The target is a bacterial single-stranded DNA-binding protein: MVYVAAETNIRYKGEAMNNCMLTGYLYDDPTIERDEYSEYCEFTLITYEYVRNKKGKKKRYPTYLRLRAWDSGGRTIAKLGREGMKITVNASARNMEPEDDSVIIFRVNQFDFGCLDKE

The starting design is a 72-residue minibinder: MSKEEVIKEIKEIANEIYSSPSFDQEKSDRLMELIIEIFNIYEATGDPEAEKYLEIAKDAYSPSFRLYMKEQ

The two are predicted to dock like this:
Amino acid sequence: MVYVAAETNIRYKGEAMNNCMLTGYLYDDPTIERDEYSEYCEFTLITYEYVRNKKGKKKRYPTYLRLRAWDSGGRTIAKLGREGMKITVNASARNMEPEDDSVIIFRVNQFDFGCLDKE
Amino acid sequence: MSKEEVIKEIKEIANEIYSSPSFDQEKSDRLMELIIEIFNIYEATGDPEAEKYLEIAKDAYSPSFRLYMKEQ
């Protein structure tokens, strides 16, 4: 137990970690957005959590996450992506606006498109 | 695969998906592979025909996904 905490602390000593792995489906076609200073790809990721209720029935709960990808990765997602495609991202959570913590977006660091599975 | 082979298979699978009443995992998986393949050809060459068929393949993916979600 001590070694797990120490190993985690040592690996990230000196800075807080802001990193998530998210897998889901494109809710809609990704779009290129432009402002005066930058261009980015913006999209919504649907992810699901499967939870059993007290009667043992399995329920599916969707969560809709807003993502932005800059640079060549963003151009690739915009060109390849289509509603329904499965995608896995490594992302960092950030405020949509610097001083407004009511809206969280996810900045894409890395991504990979996957296949649909019927299991 | 050559560009011509990829395009031929995109056409065939898109037609099959548009006529299918239910989700077909094998066709959906293959379509995704072809989308990636034709995208890579387009990125390497700039060929407008590759871009055209990238869009055709992507258009066929939405009906396949809608069937998938209906059957989940």

The site on the target includes a helix carrying Thr76, Lys79 and Leu80, a loop through Arg82, strands bearing Tyr25, Tyr48, Met85 and Phe113, and a tail from Gly114 to Lys118. The binder meets it mainly with its second and third helices.

Nothing here is measured: the structures are predicted, and each mutation's effect is inferred from those predictions. Every variant is compared with the best design so far, the parent sequence. Mutations are always in the binder, and the residues they contact are the target's.

Q: Binder Ile13 has no steady target contact, while Tyr68 packs against target Tyr25, Leu116 and Asp117 and hydrogen-bonds to Tyr25 and the Asp117 backbone. How does p.Ile13Val with p.Tyr68Met rate for predicted binding?

A: Harmful, most likely. Val13 stays off the interface, and Met68 keeps only the packing on Tyr25. Methionine has neither ring nor hydroxyl, which probably costs it the link to the target's tail.

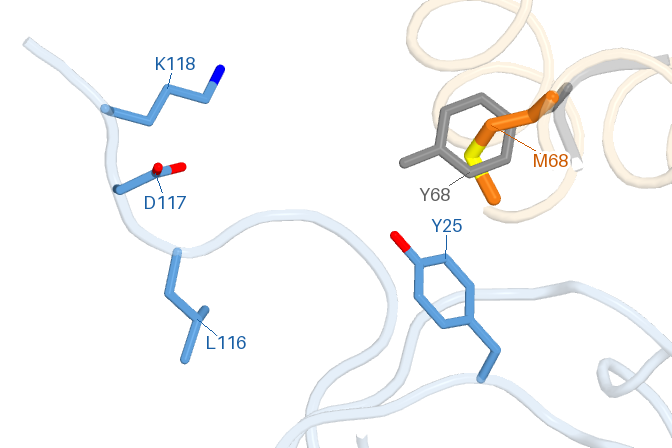
p.Tyr68Met near target Tyr25, Leu116 and Asp117, with the old side chain gray, the new one orange and target residues blue. These views use one predicted model apiece and draw its polar contacts as dashes; the discussion ignores those that don't recur across predictions.

Q: Binder Asp29 rests on target Cys115, and Met69 on Tyr48. With p.Asp29Ser and p.Met69Phe, would the modelled complex be more or less stable?

A: Much less stable, by prediction. Ser29 still meets Cys115, but Phe69 leaves Tyr48 and only grazes Tyr25, while binder Tyr68 loses packing. A rigid ring may fit poorly where flexible methionine lies.

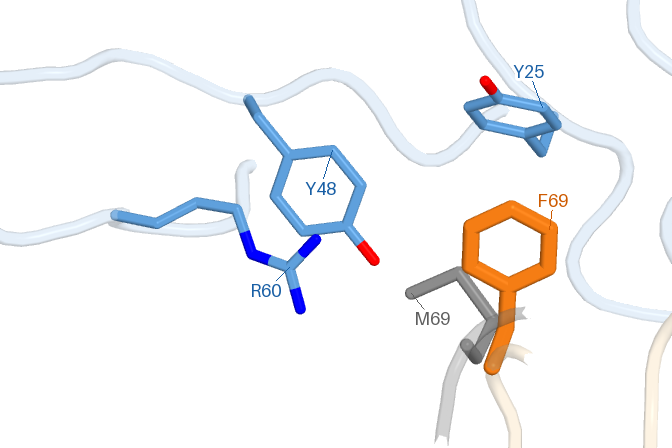
p.Met69Phe beside target Tyr25, Tyr48 and Arg60.

Q: Binder Gln25 hydrogen-bonds to the backbone of target Lys118, and Phe65 packs against Tyr25, Gly84 and Leu116. Which way does predicted binding move with p.Gln25Arg and p.Phe65Tyr?

A: Downward. Arg25 gives up the hydrogen bond and just brushes Asp117, while Tyr65 and binder Tyr68 both lose Leu116. Either mutation could be loosening the hold on the tail.

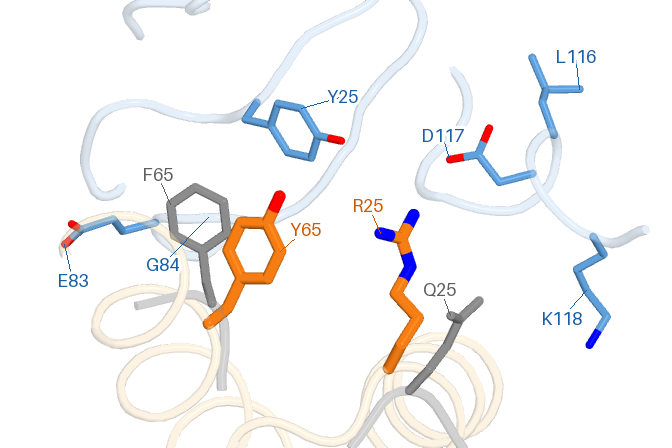
p.Phe65Tyr and p.Gln25Arg with target Tyr25, Gly84, Leu116 and Lys118.

Q: Binder Lys58 hydrogen-bonds to the backbone of target Lys79, Gly81 and Arg82 and packs against Leu80 and Arg82; Met69 touches Tyr48. Is p.Lys58Arg with p.Met69Leu a predicted gain-of-binding variant?

A: No, it is expected to lose heavily, and the binder has no reliable placement. Lysine's compact amine suits the backbone carbonyls at the end of a helix, where arginine's broad tip may not fit, though Leu69 could also contribute.

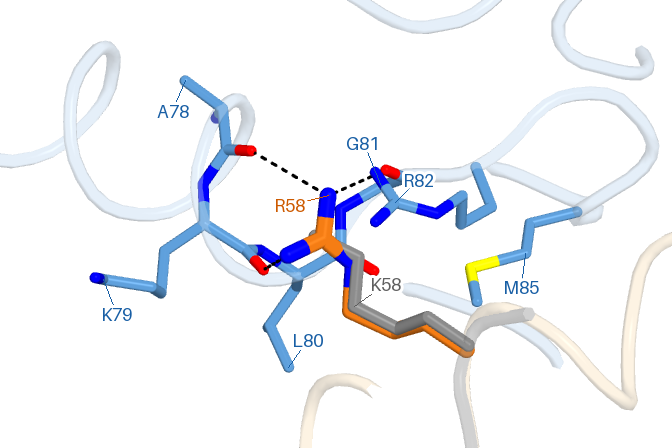
p.Lys58Arg beside target Lys79, Leu80, Gly81 and Arg82.

Q: Binder Glu55 forms a salt bridge with target Arg82, and Arg66 grazes Glu83. How does p.Glu55Ile with p.Arg66Tyr rate for predicted binding?

A: Very harmful, most likely. No dependable docking emerges. Both mutations remove a charge that complements this target loop, a plausible but unconfirmed cause.

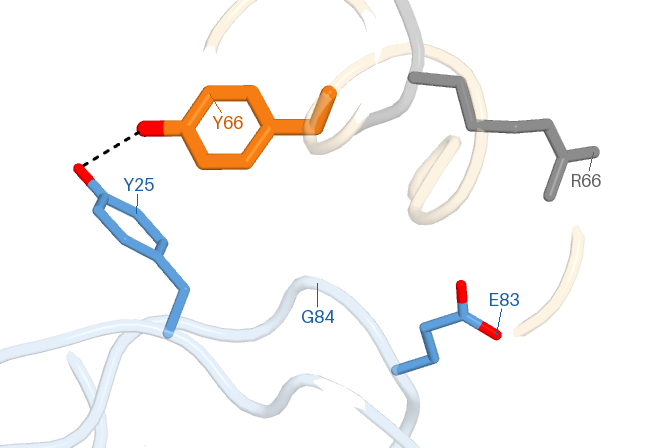
p.Arg66Tyr near target Tyr25, Glu83 and Gly84.

Q: Binder Met32 packs against target Met85 and Cys115, while Leu67 has no lasting contact. Would p.Met32Phe and p.Leu67Asn make the modelled complex more or less stable?

A: More stable, by prediction, and this variant becomes the parent sequence. Phe32 keeps the old partners and adds Phe113 and Gly114, and binder Ile36 now reaches Leu80. The ring probably covers this hydrophobic patch more fully, although Asn67, still off the interface, is not tested separately.

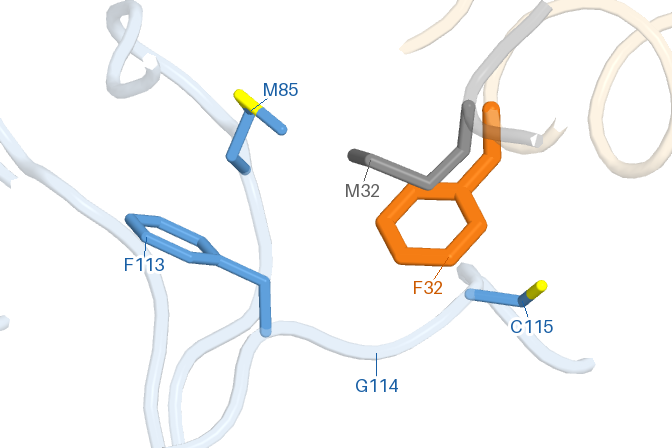
p.Met32Phe against target Met85, Phe113, Gly114 and Cys115.

Q: Binder Met1 makes no steady contact, and Tyr68 links target Tyr25 to Leu116 and Asp117. Where does predicted binding go with p.Met1Pro and p.Tyr68Met?

A: Sharply downward. Neither new residue holds the target. With a second loss involving Met68, the missing tyrosine is the likelier cause.

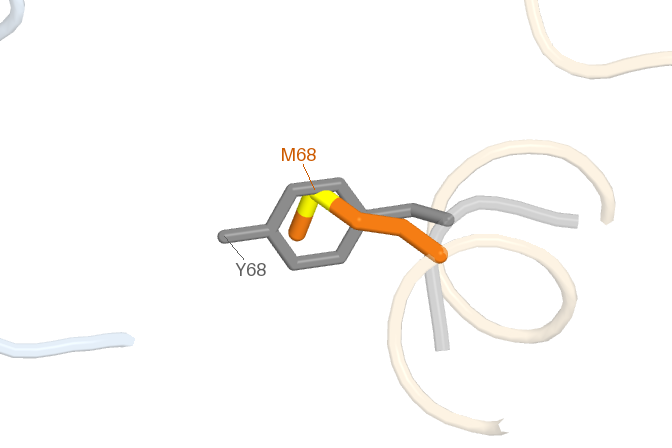
p.Tyr68Met with the old binder laid onto the new pose, and no target residue close enough to draw.

Q: Binder Phe32 covers the patch around target Met85 and Phe113, and Glu55 pairs with Arg82. Should p.Phe32Trp with p.Glu55Ser count as a predicted gain?

A: No, modelled binding falls steeply. Trp32 keeps the same partners, but Ser55 hardly reaches Arg82, and target Lys79 trades binder Tyr42 and Glu51 for Glu43. The larger ring or the lost charge may shift the binder.

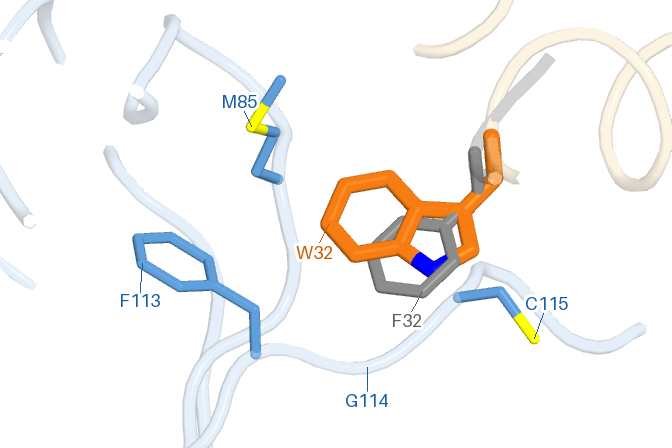
p.Phe32Trp against target Met85, Phe113, Gly114 and Cys115.

Q: Binder Glu55 pairs with target Arg82, and Lys58 bonds to the Lys79 and Gly81 backbone. How does p.Glu55Gln with p.Lys58Tyr rate for predicted binding?

A: Very harmful, most likely, leaving the binder's position uncertain. Glutamine drops the charge, and a bulky tyrosine probably cannot reproduce lysine's backbone bonds.

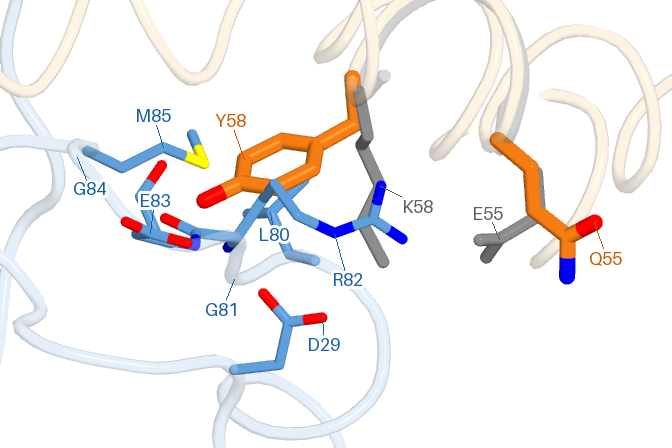
p.Lys58Tyr and p.Glu55Gln laid onto the parent's pose, near target Leu80, Gly81 and Arg82.

Q: Binder Ile13 and Glu37, in the first and second helices, have no steady target partners. Would p.Ile13Val and p.Glu37Asp leave the modelled complex more or less stable?

A: About equally stable, by prediction, so the parent sequence stays. Both conservative replacements remain off the interface. This also points to Met68 as the cause of the first variant's loss.

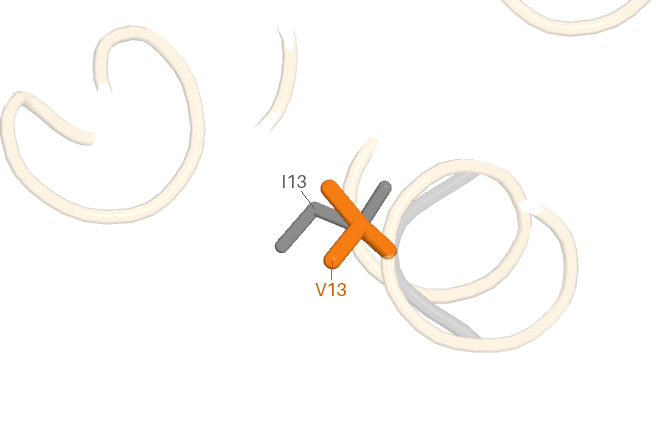
p.Ile13Val, with no target residue close enough to draw.

Q: Binder Ser28 brushes target Leu116, and Lys58 bonds to the backbone at the end of the target helix. Which way does predicted binding move with p.Ser28Thr and p.Lys58Asp?

A: Far downward, with no trustworthy pose. Aspartate is short and cannot donate hydrogen bonds to carbonyls, making it the more probable cause.

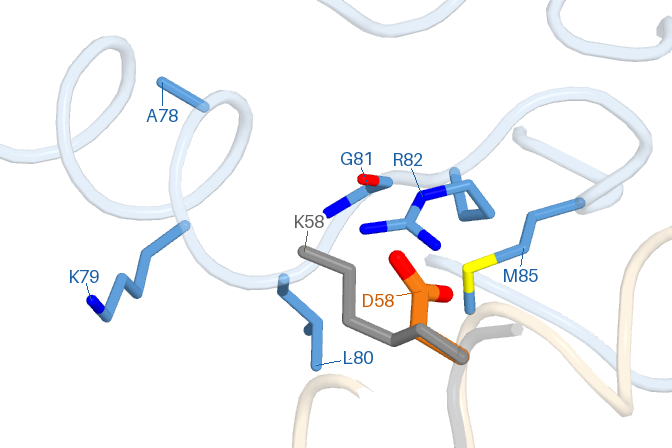
p.Lys58Asp laid onto the parent's pose, beside target Lys79, Gly81 and Arg82.

Q: Binder Ile36 packs against target Leu80, and Glu55 pairs with Arg82. Is p.Ile36Val with p.Glu55Arg a predicted gain-of-binding variant?

A: No, a large loss is expected. The shorter Val36 scarcely reaches Leu80, Arg55 puts a positive charge beside Arg82, and binder Tyr42 and Glu51 release Lys79. Repulsion and thinner packing may both matter.

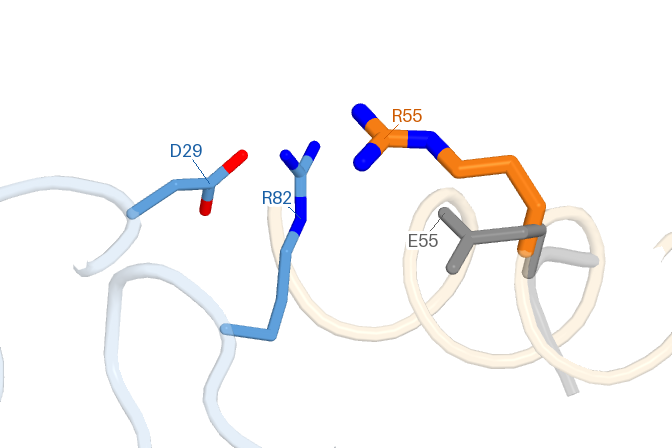
p.Glu55Arg near target Arg82 and Asp29.

Q: Binder Phe39 lies on target Thr76, Lys79 and Leu80, and Phe65 on Tyr25, Gly84 and Leu116. How does p.Phe39Trp with p.Phe65Arg rate for predicted binding?

A: Very harmful, most likely. The prediction finds no convincing complex. Tryptophan may crowd the target helix, and arginine brings charge to a largely nonpolar contact.

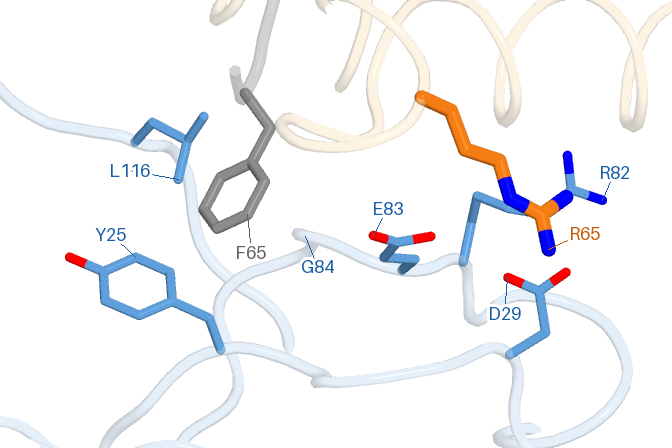
p.Phe65Arg laid onto the parent's pose, near target Tyr25, Gly84 and Leu116.

Q: In the current parent, binder Asp29 sits near the like-charged target Asp117, and Ile36 touches Leu80. With p.Asp29Asn and p.Ile36Met, would the modelled complex be more or less stable?

A: More stable, by prediction, and both mutations join the parent sequence. Asn29 lightly touches Cys115, Leu116 and Asp117, Met36 keeps Leu80, and binder Gln25 gains a hydrogen bond to Asp117. Relieved repulsion may help, as may methionine's flexible fit. Since Ser29 also removed this charge, that earlier loss may owe more to Phe69.

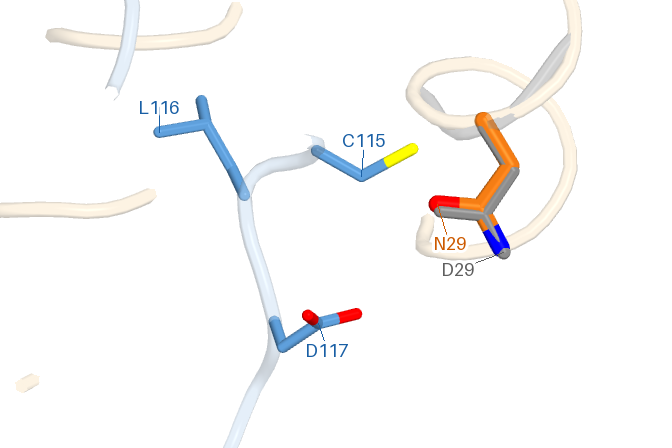
p.Asp29Asn beside target Cys115, Leu116 and Asp117.

Q: Binder Phe32 spans target Met85 and Phe113 through Cys115, while Tyr42 packs along Lys79. Where does predicted binding go with p.Phe32Trp and p.Tyr42Asp?

A: Downward. Asp42 and binder Glu43 form salt bridges with Lys79, but Trp32 loses Gly114, binder Phe39 loses Thr76, and the new Gln25 bond disappears. Added charge pairs apparently do not make up for disturbed packing.

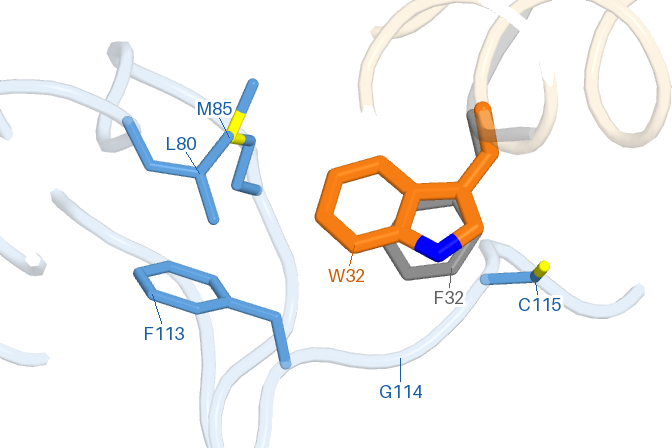
p.Phe32Trp among target Leu80, Met85, Phe113 and Cys115.

Q: Binder Ile35 grazes target Leu80, and Lys58 bonds to the Lys79 and Gly81 backbone. Should p.Ile35Lys with p.Lys58Ala count as a predicted gain?

A: No, modelled binding drops sharply, and no reliable pose remains. Alanine cannot make those bonds, and Lys35 would place a charge by a hydrophobic patch, so both could contribute.

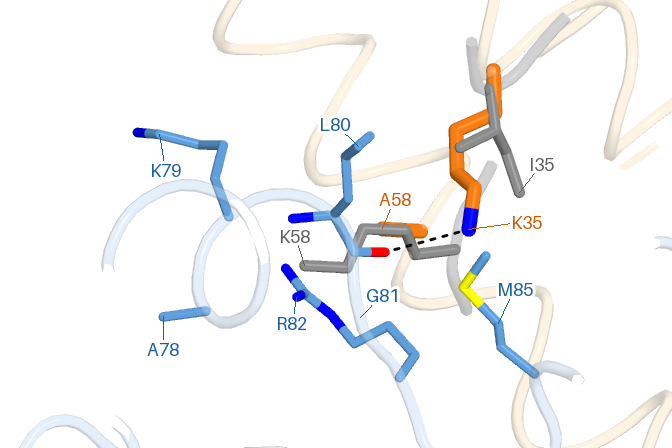
p.Lys58Ala and p.Ile35Lys near target Lys79, Leu80, Gly81 and Met85.

Q: Binder Asp59 forms a salt bridge with target Arg82, and Ser62 skims Arg82 and Glu83. How does p.Asp59Gln with p.Ser62Gln rate for predicted binding?

A: Neutral, most likely, and the parent sequence stays. Arg82 loses its salt bridges to binder positions 55 and 59, but hydrogen-bonds to Gln62 and, through backbone, to Lys58. Hydrogen bonds seem able to compensate here, so lost salt bridges alone may not explain the Glu55 variants.

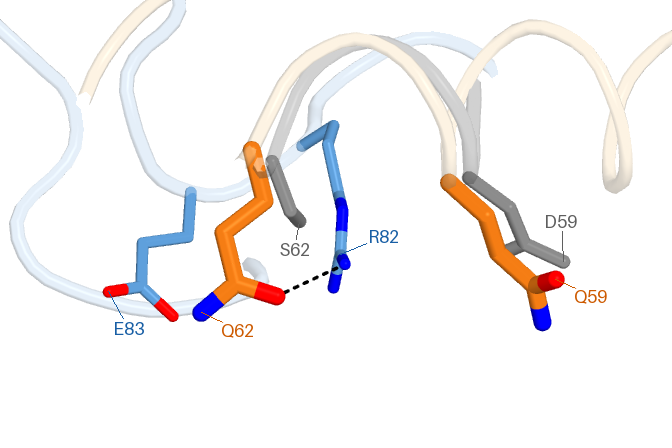
p.Ser62Gln and p.Asp59Gln beside target Arg82 and Glu83.

Q: Binder Glu51 packs and pairs with target Lys79, and Tyr61 covers Gly84, Met85 and Leu116. Would p.Glu51Lys and p.Tyr61Met make the modelled complex more or less stable?

A: Much less stable, by prediction. Lys51 makes no steady contact, binder Tyr42 and Leu54 also let go of Lys79, and Met61 retains only Met85. The reversed charge and the missing ring are both plausible causes.

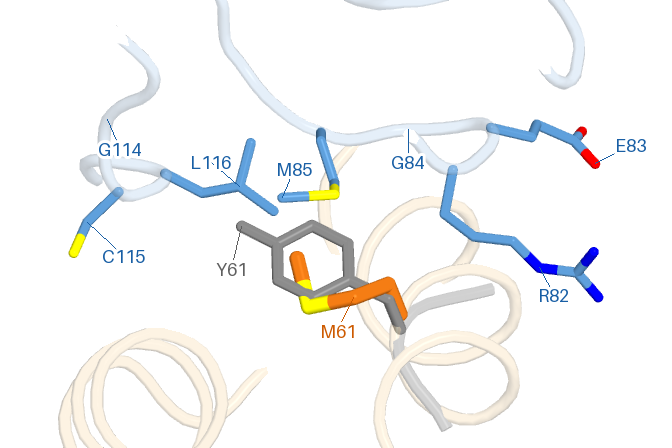
p.Tyr61Met near target Gly84, Met85 and Leu116.

Q: Binder Ile35 lightly touches target Leu80, and Tyr61 lies across Gly84, Met85 and Leu116. Which way does predicted binding move with p.Ile35Leu and p.Tyr61Leu?

A: Steeply downward, with no dependable placement. Leucine, like methionine, probably cannot replace a flat ring lying over glycine, though Leu35 may play a part.

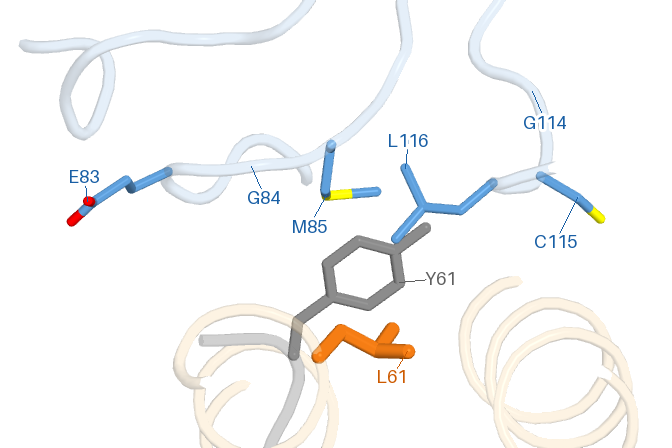
p.Tyr61Leu laid onto the parent's pose, near target Gly84, Met85 and Leu116.

The best design carries p.Asp29Asn, p.Met32Phe, p.Ile36Met and p.Leu67Asn, and is predicted to bind far better than the start, with a confidently modelled interface: MSKEEVIKEIKEIANEIYSSPSFDQEKSNRLFELIMEIFNIYEATGDPEAEKYLEIAKDAYSPSFRNYMKEQ

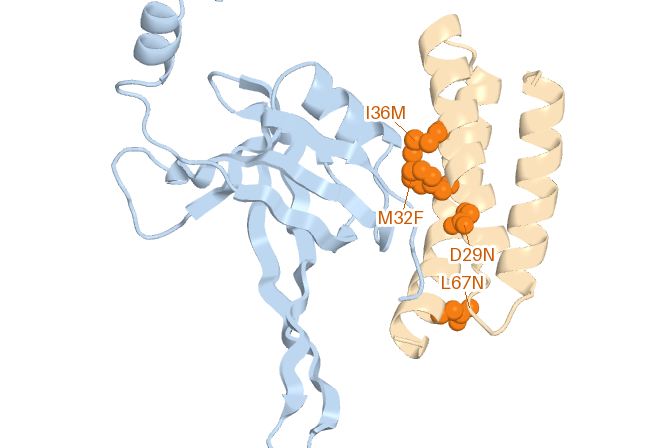
The final complex, with the target pale blue, the binder pale orange and side chains that differ from the start as orange spheres.

What does this target want from a binder? Because the mutations come in pairs, the preferences at single positions are inferences. The predictions favor an aromatic core: binder Phe32 on target Met85 and Phe113, Phe39 on the target helix, and Tyr61, Phe65 and Tyr68 spanning Tyr25, Gly84 and Leu116. Flexible methionines at binder positions 36 and 69 suit target Leu80 and Tyr48.

Among the binder's polar residues, the predictions favor Lys58 against the backbone at the target helix's end, Glu51 with Tyr42 beside target Lys79, and Glu55 facing Arg82, with some freedom at positions 59 and 62. Neutral amides at binder positions 25 and 29 suit the target's tail. The predictions disfavor variants that replace Lys58 or Glu55, enlarge the phenylalanines, swap the tyrosines for aliphatic side chains, or set a like charge against target Lys79 or Arg82.